# Reading a nanobody interface with 7,8-dihydroneopterin aldolase

The starting design is a 117-residue nanobody that rests all three of its binding loops, the CDRs, against a largely helical surface of 7,8-dihydroneopterin aldolase from Kaistia.

Target sequence: MTDRIFINDLRFFGFHGVLPEEAVLGQRFRVDITAELDLAEAGRTDDLTKTVHYGEMAVLIEEIGRTHRYKLIEALAEAIAKAVFETYPPVERLTVRVTKPEAPVPLATGVISIEIERERPRD

Starting nanobody: QLQLVESGGGLVQAGGSMRLSCAASGFGYIYLMGWHRQAPGKQRELVAKIIASVTTYDDSVKGRFTISRDNTKNTVYLQMNSLKVEDTAVYYCAALTFEGGDVEKYWGQGTQVTVSS

Computed backbone of the complex, before any changes:
């Protein structure tokens, strides 16, 4: 079963990045996530206990992005994934995309994104 | 040393009230604080949690229990009203925090709540 919850276009201001101006001035970031879990019982029974609180999940992700600083957005994505798995047991797989829409680089046009996909750790 | 210390548990009659406290010491920023409980022979289950200002409750305690947080003391509270015998359990405090640049989950040692009929 590959049912999914999408939380897209989460925006926050943060200080992630390797450049000195990123650490001092900050910038806006975008996060998009896809959480894979079985939604069949929740949909059949209209039972909130058979799914996850995706509004709460969005708040958790935003808090992580605003309240800590990583040099690499890959590390931010890893932290988000770990927090989601720790908080929401039904989630079996998570895709996290982090975008720097206004990265301060002297390059041609374009938007820099990274995306990771992680399965729930089996400890 | 990072610690979560629960207090306020004990014996109470059905219909009564009790307030649990969980003080967090040695932590940096805490994303999530919450309460879980484990009745004898049962699995640990979520009771309530708070992320920023968003509170979430198990259906069995809605309207009876209130979670709140004092960020100046890094302390979370659980006000339990209209207590029932089935609320008897060990109540655990939990926190999700950054430590050493990574996200970590911590548990307290638990406090016993016993509701007598």
């Amino acid at each position: 079963m590959t049912d999914r919850i999408f939380i897209n276009d989460l925006r926050f201001f943060g200080f992630h990045g390797v450049l000195p101006e990123e650490a001092v001035l900050g910038q806006r970031f975008r996060v998009d996530i896809t959480a894979e879990l079985d939604l069949a019982e929740a949909g059949r029974t209209d039972d909130l206990t058979k799914t996850v609180h995706y509004g709460e999940m969005a708040v958790l992700i935003e808090e992580i992005g605003r309240t800590h600083r990583y040099k690499l957005i890959e590390a931010l994505a890893e932290a988000i994934a770990k927090a989601v798995f720790e908080t929401y047991p039904p989630v079996e797989r998570l895709t996290v995309r982090v975008t720097k829409p206004e990265a301060p680089v002297p390059l041609a046009t374009g938007v820099i994104s990274i995306e990771i996909e992680r399965e729930r750790p089996r400890d | 040393q990072l610690q979560l210390v629960e207090s306020g548990g004990g014996l109470v009659q059905a219909g009564g009230s009790m307030r649990l406290s969980c003080a967090a010491s040695g932590f940096g920023y805490i994303y999530l604080m919450g309460w879980h409980r484990q009745a004898p022979g049962k699995q640990r289950e979520l009771v309530a949690k708070i992320i920023a200002s968003v509170t979430t409750y198990d259906d069995s305690v809605k309207g009876r229990f209130t979670i709140s947080r004092d960020n100046t003391k890094n302390t979370v509270y659980l006000q339990m009203n209209s207590l029932k015998v089935e609320d008897t359990a060990v109540y655990y405090c939990a926190a999700l925090t950054f430590e050493g640049g990574d996200v970590e989950k911590y548990w307290g040692q638990g406090t016993q709540v016993t509701v007598s009929s």

Residues are numbered sequentially along each chain, not by an antibody scheme. In CDR1, Tyr29 and Tyr31 lie along the target helix that carries Leu60, Glu63, Ile64 and Thr67. CDR2 covers the same helix near target Glu56 and Val59, with binder Lys49 and Thr56 making polar contacts to Glu56. CDR3 reaches the target's His68 and Tyr70 loop and a second helix bearing Ala79, Lys82, Ala83 and Glu86.

Every structure and every change in binding described here comes from computation, not measurement. Each trial makes one replacement in the parent, the best design up to that point.

## CDR3 beside the Tyr70 loop

What does G101K do in CDR3? It is predicted to be tolerated, ranking about level with the parent, which is kept. Gly101 only grazes target Tyr70, whereas lysine lies against it and adds a hydrogen bond through its own backbone. Binder Phe98 also gains target Ala79, but binder Asp102 loses its salt bridge to target Lys82, so gains and losses may cancel.

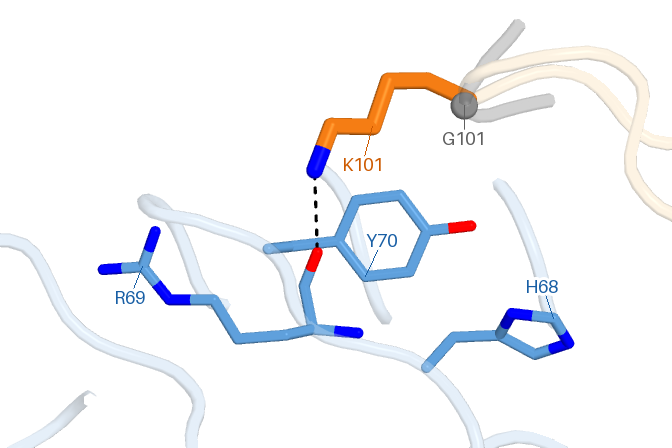
G101K beside target His68, Arg69 and Tyr70, with the old residue in gray, the new one in orange and target residues in blue. Only one of the repeated predictions is pictured each time, with dashes for its possible hydrogen bonds; only those that persist from model to model count as bonds in the text.

## CDR2 and CDR3 against the helices

How does I51S fare in CDR2? It scores far below the parent. Ile51 sits against target Glu56, Val59 and Leu60, and with serine the calculation cannot place the nanobody reliably. A small polar side chain probably leaves the hydrophobic valine and leucine poorly covered.

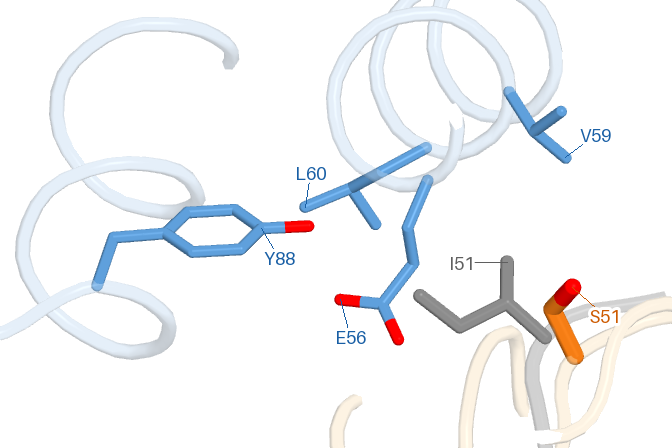
I51S laid onto the parent's pose, with target Glu56, Val59, Leu60 and Tyr88.

What about I51T, which keeps isoleucine's branch next to the backbone? It ranks far worse, again without a dependable binding mode. Threonine is shorter and carries a hydroxyl, so branching alone seems insufficient for this patch.

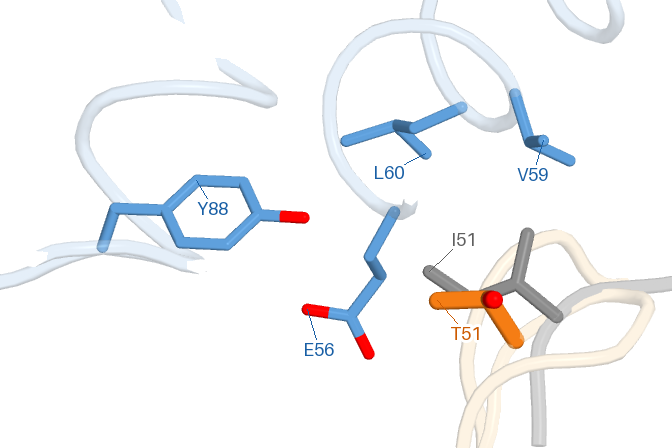
I51T near target Glu56, Val59, Leu60 and Tyr88.

What happens with V103G in CDR3? The calculation strongly disfavors it. Val103 nestles against target Ala79, Lys82 and Ala83, and its backbone hydrogen-bonds to Lys82. The glycine variant has no trustworthy placement. Glycine removes the nonpolar side chain and may also loosen the backbone that makes this bond.

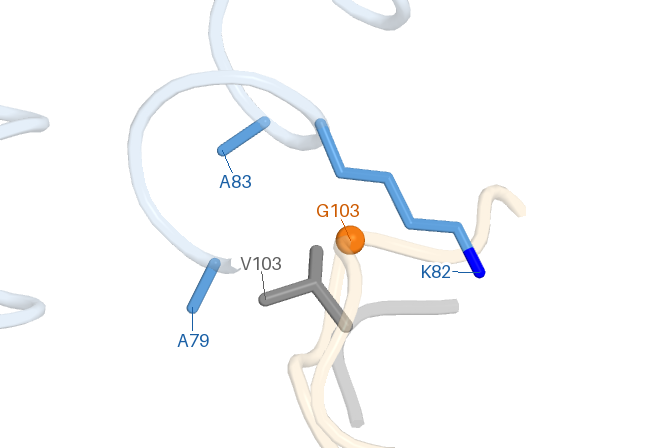
V103G laid onto the parent's pose, with target Ala79, Lys82 and Ala83.

Does I51K, a positive charge near target Glu56, change the ranking? It ranks far worse than the parent. No convincing complex emerges, so there is no salt bridge to inspect. The likely cost is putting a charge where isoleucine covers target Val59 and Leu60, while Glu56 already has a partner in binder Lys49.

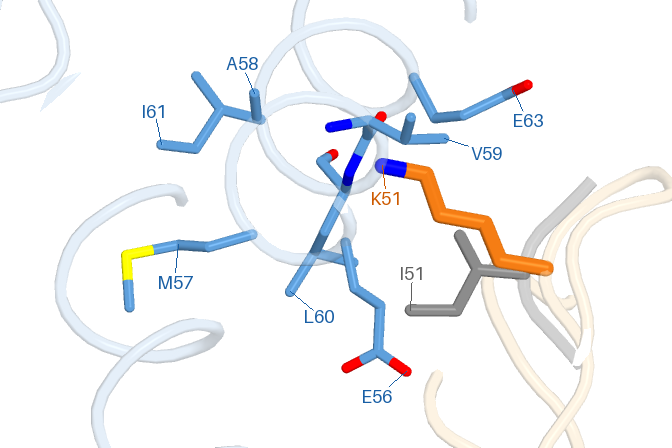
I51K laid onto the parent's pose, along the target helix from Glu56 to Glu63.

How does an aromatic ring do at that position, in I51Y? It is predicted to be severely damaging, and the nanobody's position becomes uncertain. Tyrosine offers plenty of nonpolar surface, but its long, rigid side chain may not fit the space that isoleucine fills.

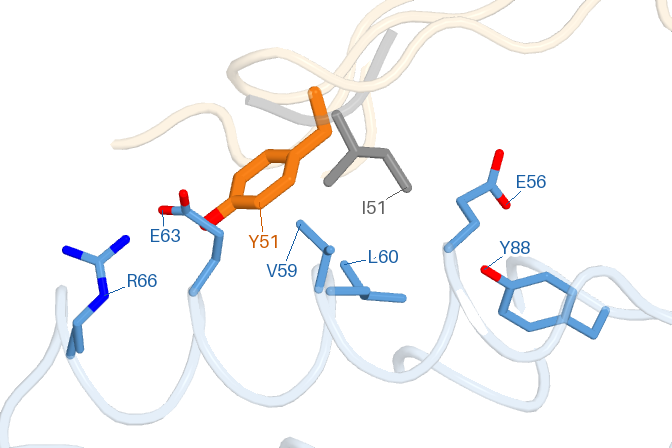
I51Y laid onto the parent's pose, with target residues including Glu56, Val59, Leu60 and Tyr88.

## CDR1 and CDR2 along the Glu56 to Thr67 helix

What does Y29S do in CDR1? It scores above the parent and is carried forward. Tyr29 hydrogen-bonds to target Glu63 and leans on Thr67, while serine instead bonds to the backbone of Thr67. Elsewhere, binder Glu104 loses its salt bridge to target Lys82. The contacts alone do not explain the gain, though a smaller residue may let the loop settle more comfortably.

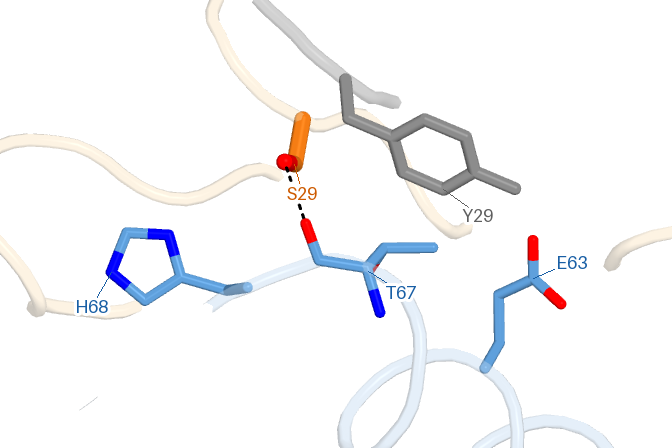
Y29S with target Glu63, Thr67 and His68.

With Ser29 in place, how does I51E rank? It falls far below the parent and yields no reliable complex. Glutamate would bring a negative charge close to target Glu56 and onto the nonpolar surface of Val59 and Leu60, both plausible penalties.

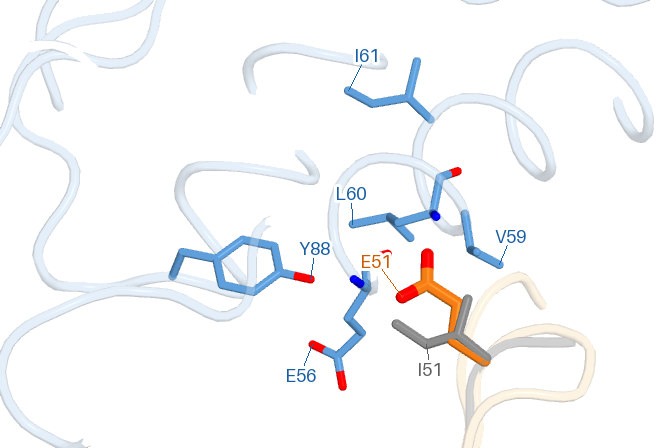
I51E laid onto the parent's pose, with target residues including Glu56, Val59 and Leu60.

What follows when S29A removes the serine hydroxyl? The replacement is predicted to be tolerated, with about the same rank, and Ser29 stays. Alanine cannot make serine's hydrogen bond and only brushes target Thr67 and His68. This suggests that small size matters more here than the bond does.

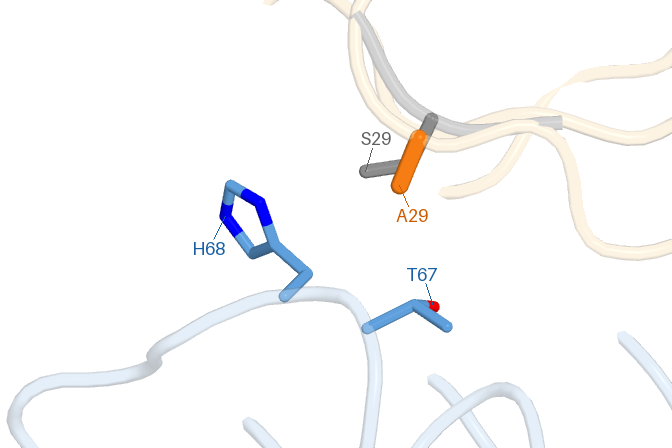
S29A beside target Thr67 and His68.

How is Y31M, two residues along the loop, received? It ranks worse. In this parent, Tyr31 lies against target Glu63 and Ile64, whereas methionine touches Ile64 and His68. Binder Val54 also loses contact with target Glu56, and binder Asp102 with target Lys82. The flexible chain may seat the nanobody less well than the ring.

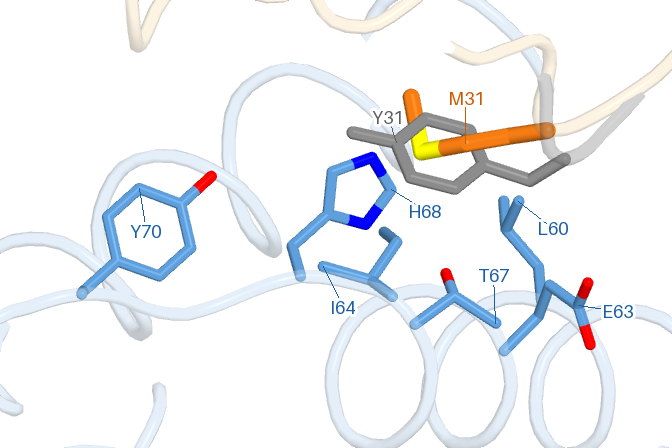
Y31M among target residues including Leu60, Glu63, Ile64 and His68.

Where does S29F land? It scores below the parent. Phenylalanine rests on target Thr67 but gives up the hydrogen bond to its backbone. Since alanine loses that bond without penalty, bulk is the likelier cause, in keeping with the lower rank of tyrosine.

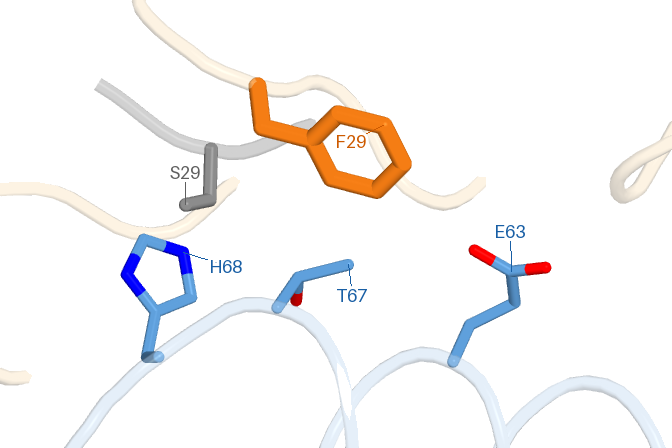
S29F with target Glu63, Thr67 and His68.

How does I51Y fare now that the parent carries Ser29? It is again strongly disfavored by the calculation. No credible arrangement replaces isoleucine's contacts with target Glu56, Val59 and Leu60, so the change in CDR1 does not appear to make room for a ring in CDR2.

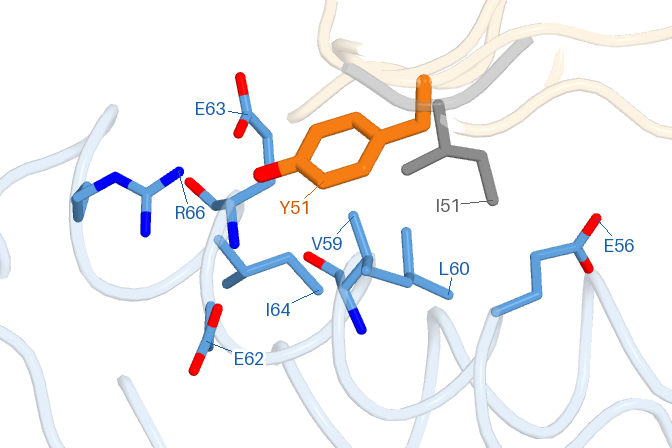
I51Y laid onto the Ser29 parent's pose, with target residues including Glu56, Val59, Leu60 and Glu63.

## CDR3 between the loop and the second helix

What does G101T do in CDR3? It is predicted to be advantageous and joins the parent. Gly101 has no consistent target contact in this background, while threonine touches Tyr70, Ala75, Glu78 and Ala79 and hydrogen-bonds to Lys82. The backbone of binder Gly100 also bonds to target Tyr70. Binder Tyr31 and Phe98 gain target Ala83 as binder Leu96 loses it, and Tyr31 leaves target Glu63 and Ile64. Compact threonine seems to bridge loop and helix, where lysine engages only the loop.

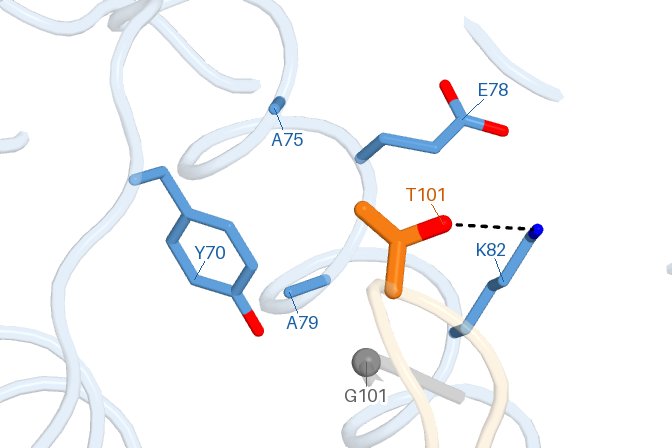
G101T with the old binder laid onto the new pose, beside target Tyr70, Ala75, Glu78, Ala79 and Lys82.

What is the effect of adding a hydroxyl through F98Y? The variant ranks far worse. Phe98 sits among target Ile64, His68, Ala79 and Ala83. Tyrosine hydrogen-bonds to the backbone of Ala79 but loses Ala83, and binder Thr101 loses target Glu78. The new bond probably cannot repay the cost of fitting a longer, more polar side chain into a mostly nonpolar site.

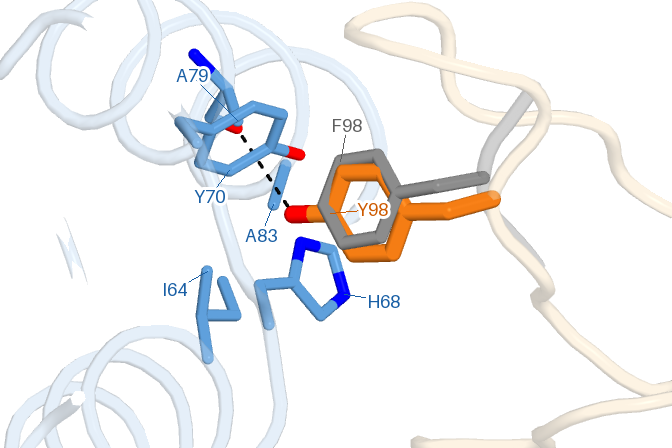
F98Y among target Ile64, His68, Tyr70, Ala79 and Ala83.

And what of F98L, which exchanges the ring for a branched chain? The calculation favors it, and it becomes the parent. Leucine keeps target Ile64, His68 and Ala79 but not Ala83, and binder Thr101 loses its hydrogen bond to target Lys82. No added contact accounts for the gain. Together with the tyrosine result, it suggests a tight site that suits a smaller hydrophobic residue.

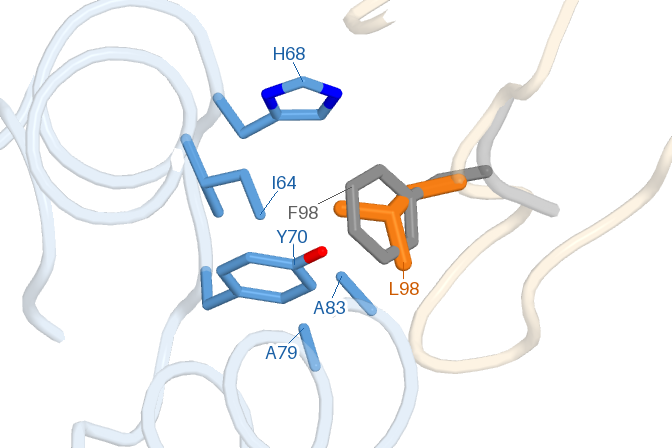
F98L among target Ile64, His68, Tyr70, Ala79 and Ala83.

## The helix faces around Leu60 and Ala83

How does I51R compare with this parent? It scores far below it. Ile51 here contacts target Glu56 and Leu60, and the arginine variant finds no well-defined position. As with lysine, any attraction to Glu56 seems unable to make up for the lost hydrophobic fit.

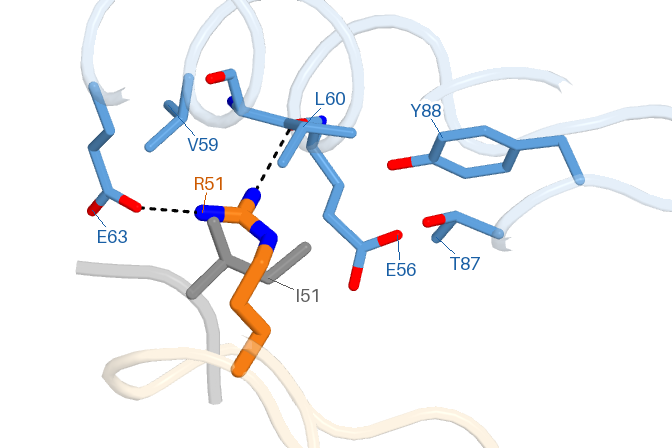
I51R near target residues including Glu56, Val59, Leu60 and Tyr88.

What does a larger side chain do in V103Y? It is predicted to be highly damaging. Val103 now lies against target Lys82, Ala83 and Glu86, and with tyrosine the complex cannot be modelled with confidence. Given the glycine result, this position appears to need a side chain large enough to reach the helix without crowding it.

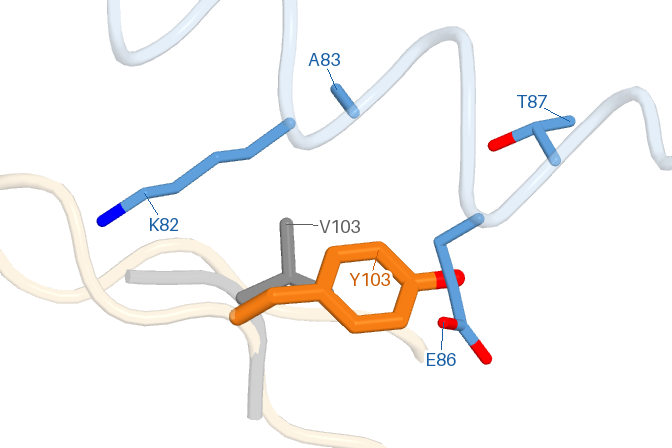
V103Y beside target Lys82, Ala83, Glu86 and Thr87.

## The whole interface

The best design of the series carries Y29S, G101T and F98L. It ranks far better than the start, and its interface is predicted with moderate confidence.

Final nanobody: QLQLVESGGGLVQAGGSMRLSCAASGFGSIYLMGWHRQAPGKQRELVAKIIASVTTYDDSVKGRFTISRDNTKNTVYLQMNSLKVEDTAVYYCAALTLEGTDVEKYWGQGTQVTVSS

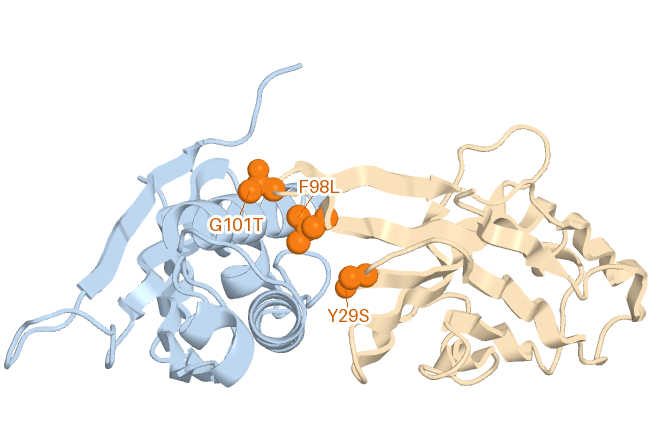
The final complex, with the target in pale blue, the binder in pale orange and the side chains that differ from the start as orange spheres.

Against this target, the predictions favor medium-sized, branched hydrophobic residues at three binder positions: Ile51 on target Glu56 and Leu60, Leu98 among target Ile64, His68 and Ala79, and Val103 on target Lys82, Ala83 and Glu86. Around these, they prefer threonine at 101 to span target Tyr70 and the second helix, tyrosine over methionine at 31, and a small residue such as serine or alanine at 29. The final model also pairs binder Lys49 and Thr56 with target Glu56, and binder Asp102 with target Lys82, although no trial replaces these residues.

The predictions argue against small polar residues, charges or tyrosine at binder position 51, glycine or tyrosine at 103, tyrosine at 98 and aromatic bulk at 29. On this surface, they appear to reward a side chain of suitable size and shape more consistently than an extra hydrogen bond.